Minibinder variants against guanosine-3',5'-bis(diphosphate) 3'-pyrophosphohydrolase

The target was guanosine-3',5'-bis(diphosphate) 3'-pyrophosphohydrolase from Enterobacteriaceae.

Target sequence: MQSLLELQQSAGSSFEFIESVKSDLFPDEIYVFTPEGRIVELPAGATPVDFAYAVHTDIGHACVGARVDRQPYPLSQPLTSGQTVEIITAPGARPNAAWLNFVVSSKARAKIRQLLKNLKRDDSVSLGAPFAQPCPRRQP

Starting minibinder, 66 residues: PSPGERRRKREAREALLRRRFEERLAKAYEKFKRLYPELSDEEAARGRAPIEAILRAELEARLAGM

In silico complex, binder last:
């Protein structure tokens, strides 16, 4: 009984559903590579900082520069699919708060904010926390 | 880049896109069921094959554009 007609009439709005599903299924993503050849999937507009955090949080925190296809590449510049990305790290480096102005991945945003929040919390704790060092490192 | 490196990169992207297709097809079907809750299980199941056909054609188009 008209189940084909009912499906056909509900399909009158199906273009919007199909386009919505295509967007969910095939988001606007780029595919870049580590120097070792590993593929990394990133949102469109992703930068070398987004790539660094996708590889590993420690790489993101220590990031001080990038090379793309073996050439120096600005950390704020979007990547394109097919590029090979190398992150340059330095011991003791910390993320720059200005990176929040250009990173697009949720992981990069969350990890940058988390680290910067911990730095502010450490300042507050040292101001108001006279715990008398209950577990100092020199304690055998 | 060498022809072998270009082939390996293309193959890696194709494999990733095919894996993403399978993962996301199930989510697309669940979204369809949520948007049309008045459909019985049998009516909803009839929608699965047309949804898959449309999304597979999109996958093939993206693979051909590589």
């Amino acid at each position: 009984m008209q189940s084909l007609l009912e499906l056909q009439q509900s399909a009158g709005s199906s273009f919007e559903f199909i386009e919505s599903v295509k967007s969910d299924l095939f988001p606007d993503e780029i595919y870049v590579f580590t120097p070792e050849g590993r593929i990394v999937e990133l949102p469109a507009g992703a930068t070398p900082v987004d790539f660094a955090y996708a590889v590993h949080t420690d790489i993101g925190h220590a990031c001080v520069g990038a090379r793309v296809d073996r050439q120096p590449y600005p950390l704020s510049q979007p990547l394109t699919s097919g590029q090979t990305v190398e992150i340059i790290t330095a011991p003791g480096a910390r993320p720059n708060a200005a990176w929040l102005n250009f990173v697009v991945s949720s992981k990069a945003r969350a990890k940058i904010r988390q680290l910067l929040k911990n730095l502010k919390r450490d300042d507050s704790v040292s101001l108001g926390a006279p715990f008398a060092q209950p577990c100092p490192r020199r304690q055998p | 880049p060498s022809p072998g490196e270009r082939r390996r990169k293309r193959e890696a992207r194709e494999a990733l896109l095919r894996r993403r297709f399978e993962e996301r097809l199930a989510k697309a079907y669940e979204k369809f069921k949520r948007l049309y809750p008045e459909l019985s299980d049998e009516e909803a199941a009839r929608g699965r094959a047309p949804i898959e056909a449309i999304l597979r054609a999109e996958l093939e188009a993206r693979l051909a554009g590589m």

All structures and binding changes described here were computed predictions, not measurements.

The first mutant combined R24→F/R46→H, in the binder's first and second helices respectively. The starting design could not be placed reliably on the target, so neither arginine had known contacts. When binding was modelled, the pair hurt it. This mutant could not be placed either, and neither substitution could be blamed alone. The starting design remained the reference, the best design so far and the parent of the next mutant.

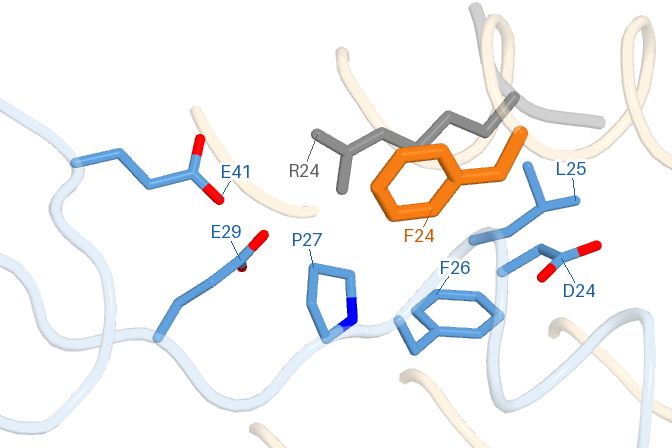
Binder R24→F, with the old side chain in gray, the new one in orange, and target residues including L25, P27, E29 and E41 in blue. Only one of the repeated predictions is pictured each time, with dashes for its possible hydrogen bonds; the description keeps to bonds found in a majority of the models.

R13→F replaced another first-helix arginine whose partners were unknown. The mutant was predicted to lose affinity for the target. It settled into no dependable pose, so contacts could not explain why a rigid aromatic ring did worse than a flexible, charged chain.

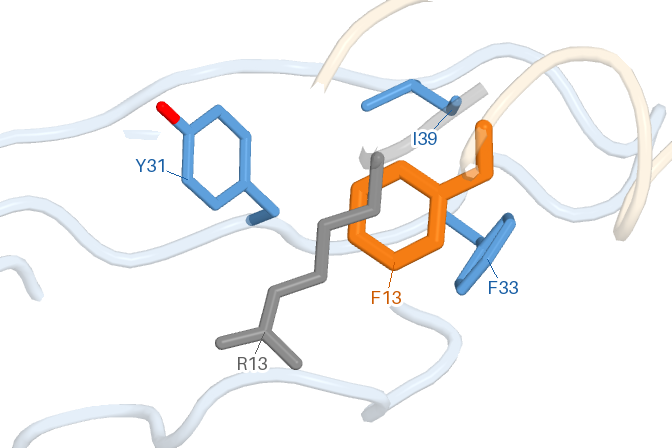
Binder R13→F with target Y31, F33 and I39.

R13→V/R24→E changed both of those first-helix arginines, again with no contacts to start from. Predicted binding was essentially unaffected, and the reference stayed. The mutant did, however, take a defined position, with binder V13 against target Y31 and I39, and binder E24 against target L25. A gain at one position may have offset a loss at the other, but the pairing left that open.

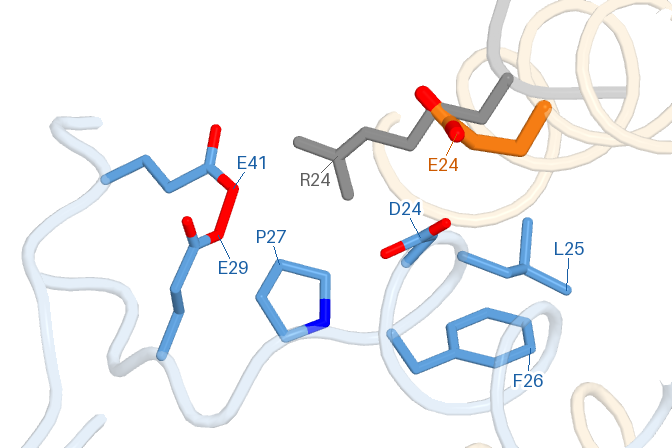
Binder R24→E with target residues including L25, P27, E29 and E41.

A12→F put a large ring in place of a first-helix methyl group with no established contacts. In the calculation, it hurt binding. The binder's position remained uncertain and offered no structural reason.

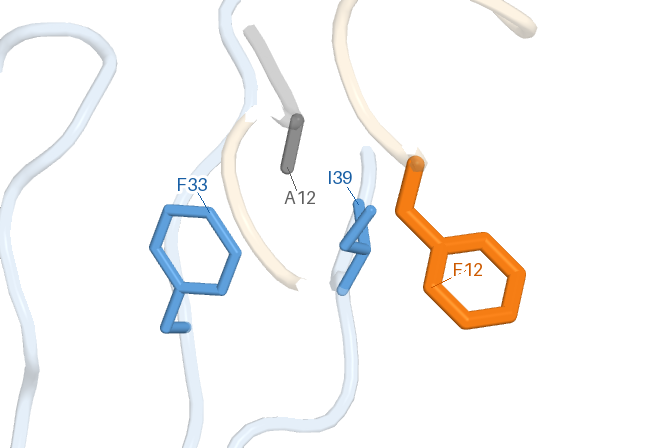
Binder A12→F beside target F33 and I39.

K9→L exchanged a first-helix lysine, its partners also undefined, for a branched hydrophobic residue. The mutant was expected to have lower affinity than the reference. No trustworthy complex emerged, so loss of the charged amine was only a possible cause.

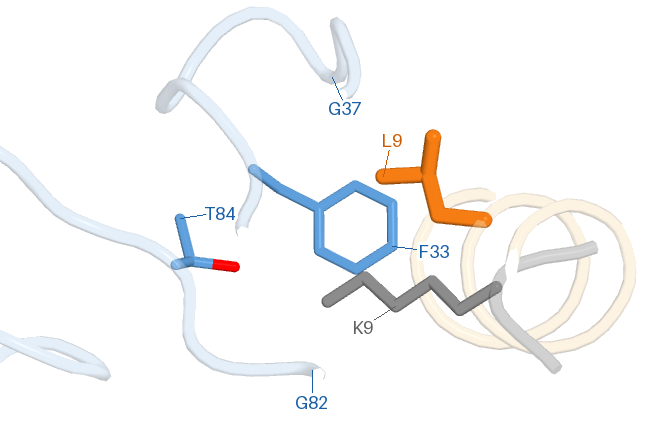
Binder K9→L with target F33, G37, G82 and T84.

R62→E reversed a charge in the second helix, at an arginine with no assignable contacts. Computed binding suffered. The glutamate could not be located against the target either, and the decline went unexplained.

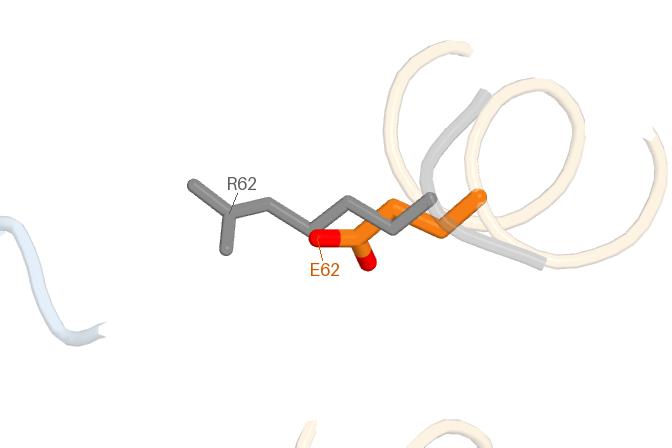
Binder R62→E, with the old binder laid onto the new pose and no target residue near enough to draw.

R62→L made the same unplaced arginine hydrophobic instead. This neither helped nor hurt modelled binding, and it was not kept. The pose was still unresolved, but the two results suggested that position 62 tolerated losing its positive charge better than acquiring a negative one.

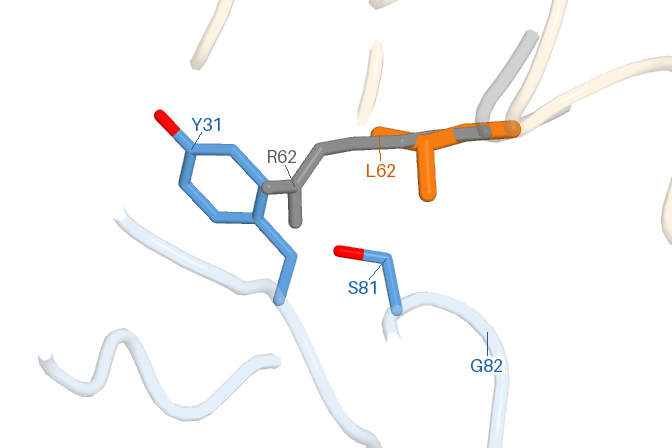
Binder R62→L with target Y31, S81 and G82, the old binder laid onto the new pose.

L17→M swapped one hydrophobic residue for another in the first helix, where the leucine's contacts were unknown. The mutant was predicted to gain a great deal of affinity and became the reference. The binder now had a well-defined pose, with M17 resting on Y31 in a target strand. Methionine is unbranched and more flexible than leucine, and its sulfur sits well against aromatic rings, which may have allowed a closer fit.

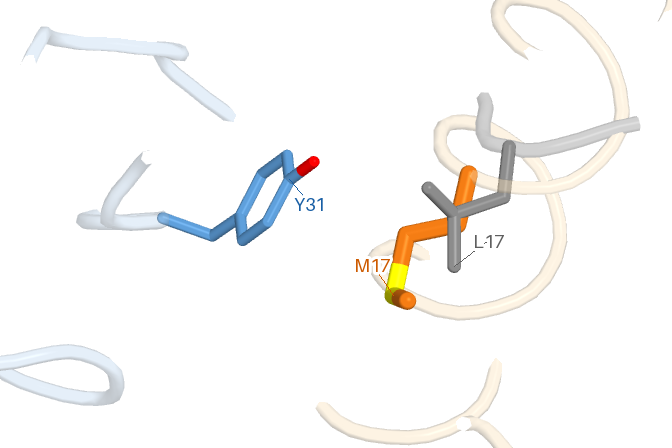
Binder L17→M next to target Y31.

With M17 carried forward, L25→S changed a first-helix leucine of the binder that only grazed the target's own L25. Predicted binding was about the same, and the reference was retained. The serine also made only glancing contact. Elsewhere, binder L16, I54 and E58 picked up target E41, I18 and K22 respectively, while binder F32 left target F17. Such a marginal side chain probably contributed little in either form.

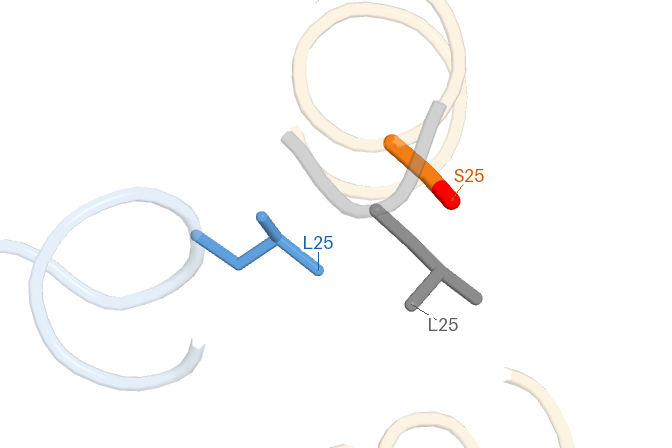
Binder L25→S beside the target's L25.

K9→F/K31→H altered two first-helix lysines. In the reference, binder K9 lay against target F33 and hydrogen-bonded to target T84 and the backbone of G82, whereas binder K31 merely brushed target S20 and D24. The pair badly hurt modelled binding, and the defined pose disappeared. K9 had more to lose, though this mutant alone could not separate the two effects.

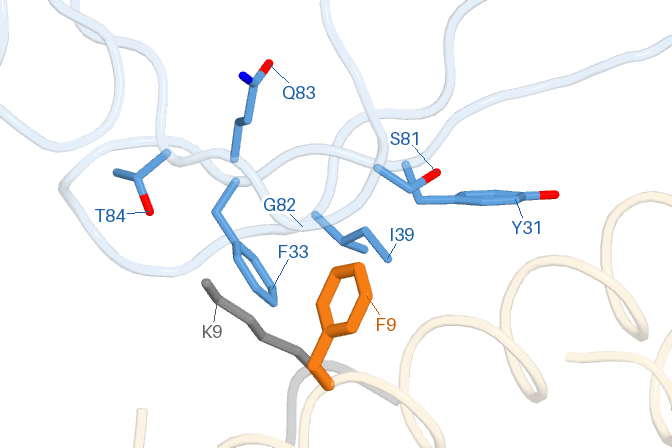
Binder K9→F in the double mutant, with target residues including Y31, F33, G82 and T84.

K9→F was then made alone, replacing the lysine that touched target F33, G82 and T84. The mutant showed a large predicted loss of affinity and could not be placed reliably, so this substitution was damaging even without K31→H. Lysine can lay its hydrocarbon stem on a ring while its amine donates hydrogen bonds. Neither phenylalanine nor leucine has such a donor, which plausibly explained why both did poorly.

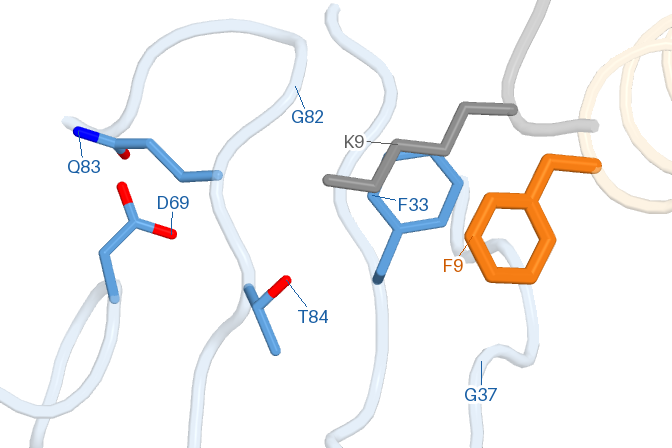
Binder K9→F alone, with target residues including F33, D69, G82 and T84.

R24→V shortened a binder arginine that lay along target L25 and P27 and formed salt bridges with target E29 and E41. Computed binding suffered severely, and the pose became uncertain. Valine lacks both the reach and the charge to join those glutamates, the likely cause. The neutral result of R13→V/R24→E on the starting design suggested either compensation by V13 or that R24 mattered more once the binder was well seated.

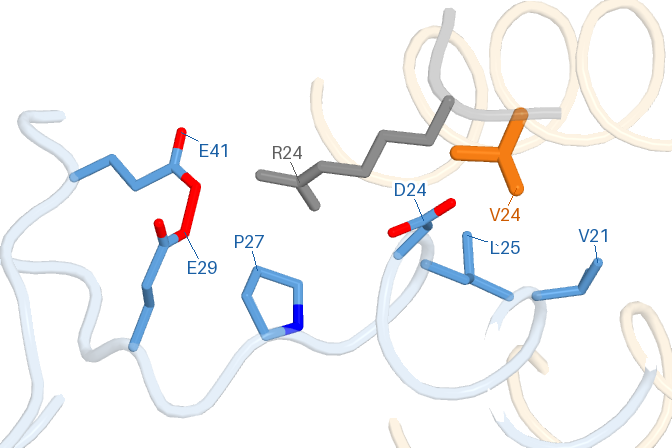
Binder R24→V with target residues including L25, P27, E29 and E41.

M17→H/F21→D made two first-helix positions polar. Binder M17 had rested on target Y31, and binder F21 on target L25 and F26. Together the substitutions greatly hurt predicted binding, leaving no dependable complex. Pressing a carboxylate against hydrophobic residues is costly, and histidine may have fitted the tyrosine less well, but their shares of the loss were unknown.

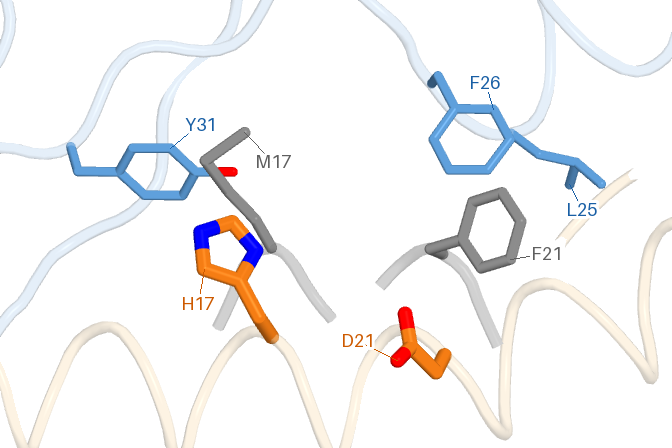
Binder M17→H/F21→D with target L25, F26 and Y31.

R13→I replaced a binder arginine that leaned on target Y31 and I39 without forming a salt bridge. The mutant was predicted to gain affinity and became the reference, carrying I13 and M17. Isoleucine kept both contacts and added target F33, while binder A12 reached target F33 and binder L16 reached target E41. This hydrophobic strand surface appeared to suit a compact, branched side chain. Valine had occupied the same spot, whereas phenylalanine, tried on the starting design, may have been too bulky.

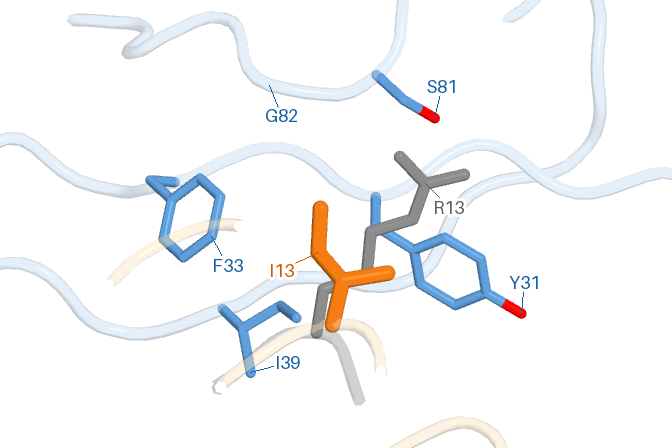
Binder R13→I with target residues including Y31, F33 and I39.

R20→K conserved the charge of a first-helix arginine that lay against target E41 and formed a salt bridge with it. Modelled binding suffered, and the arginine stayed. Lysine preserved both interactions, but binder L16 lost touch with target E41. Meanwhile, binder K9 gained a salt bridge to target D69, and binder A28 and Y29 met target F17. These contacts did not clearly explain the decline, although arginine's broader charged group may have engaged the glutamate better.

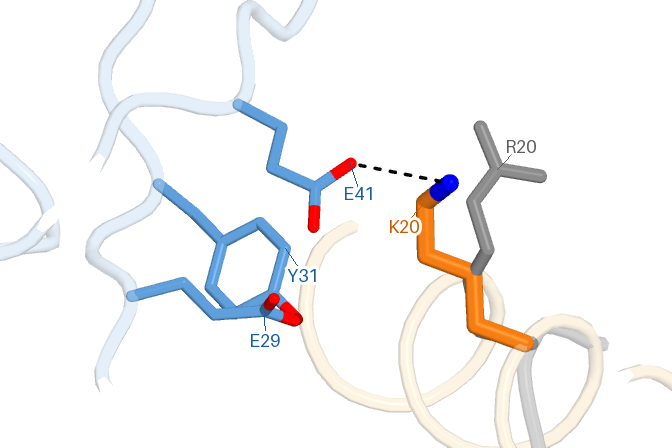
Binder R20→K with target E29, Y31 and E41.

R20→Y/F21→M changed that same partner of target E41, along with the binder phenylalanine that covered target L25 and F26. In the prediction, the pair hurt binding heavily, and no reliable pose remained. Tyrosine cannot form a salt bridge and methionine lacks a broad, flat face, so either or both could have been responsible.

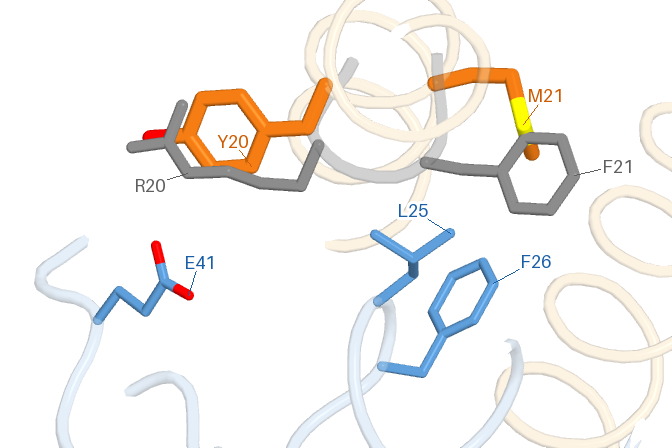
Binder R20→Y/F21→M with target L25, F26 and E41.

L16→H/R48→F made one substitution in each helix. Binder L16 had touched target Y31, I39 and E41, while binder R48 had no consistent partner. The mutant was predicted to gain substantially in affinity and became the reference. Binder H16 stayed against target Y31 and I39 and hydrogen-bonded to E41, and binder F48 settled on target F17. Binder K9 also gained a salt bridge to target D69, and binder K31 met target F17 and V21. Histidine plausibly suited the boundary between hydrophobic and acidic surfaces, while phenylalanine extended coverage of the target helix, but neither was tested alone.

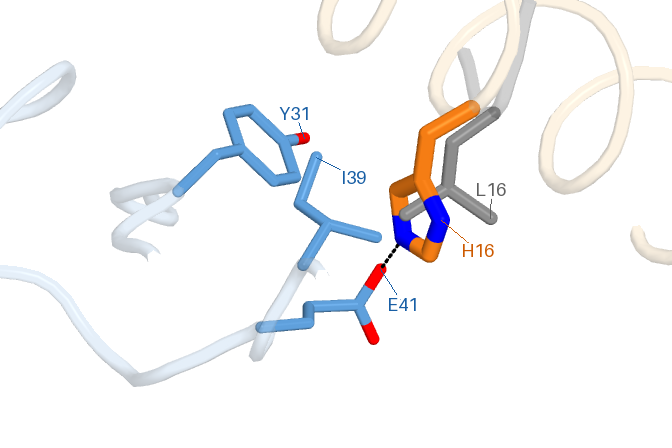
Binder L16→H with target Y31, I39 and E41.

That mutant was the best design overall. It differed from the start by R13→I/L16→H/L17→M/R48→F, with far better predicted binding and a confidently modelled interface.

Final sequence: PSPGERRRKREAIEAHMRRRFEERLAKAYEKFKRLYPELSDEEAARGFAPIEAILRAELEARLAGM

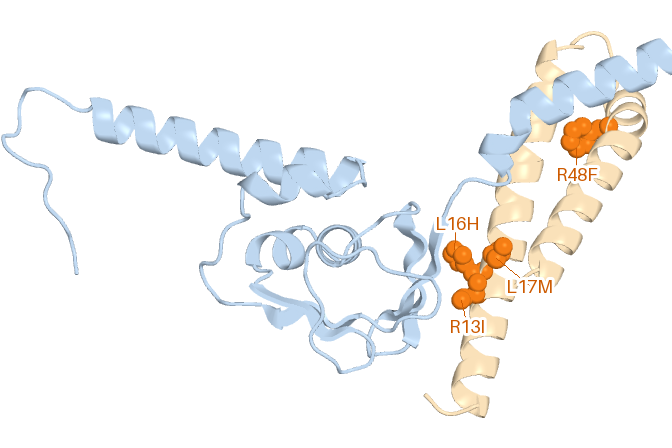
The whole final complex, with the target in pale blue, the binder in pale orange and the side chains that differ from the start as orange spheres.

The predictions favored a first helix that covered target Y31, F33 and I39 with moderately sized side chains: alanine at binder position 12, isoleucine at 13 and, most clearly, methionine at 17. Around that patch they favored long, positive residues, with binder K9 reaching target D69, G82 and T84, binder R20 pairing with target E41, and binder R24 bridging target E29 and E41. Histidine at binder position 16 offered both packing and a hydrogen bond, though its support came only in combination with F48.

A second hydrophobic surface ran along the target helix and its adjoining loop. Binder F21 covered target L25 and F26, assisted by binder L55 and L59, while binder F32, L35, F48, I51 and I54 gathered around target F17 and I18. Most of these positions were never varied, so their importance was inferred from contacts. Binder position 25 tolerated serine, and position 62 tolerated leucine in the starting design. The predictions argued against hydrophobic replacements for binder K9, phenylalanine at 12 or 13, valine at 24, glutamate at 62, making 17 and 21 polar together, and even the conservative exchange of R20 for lysine.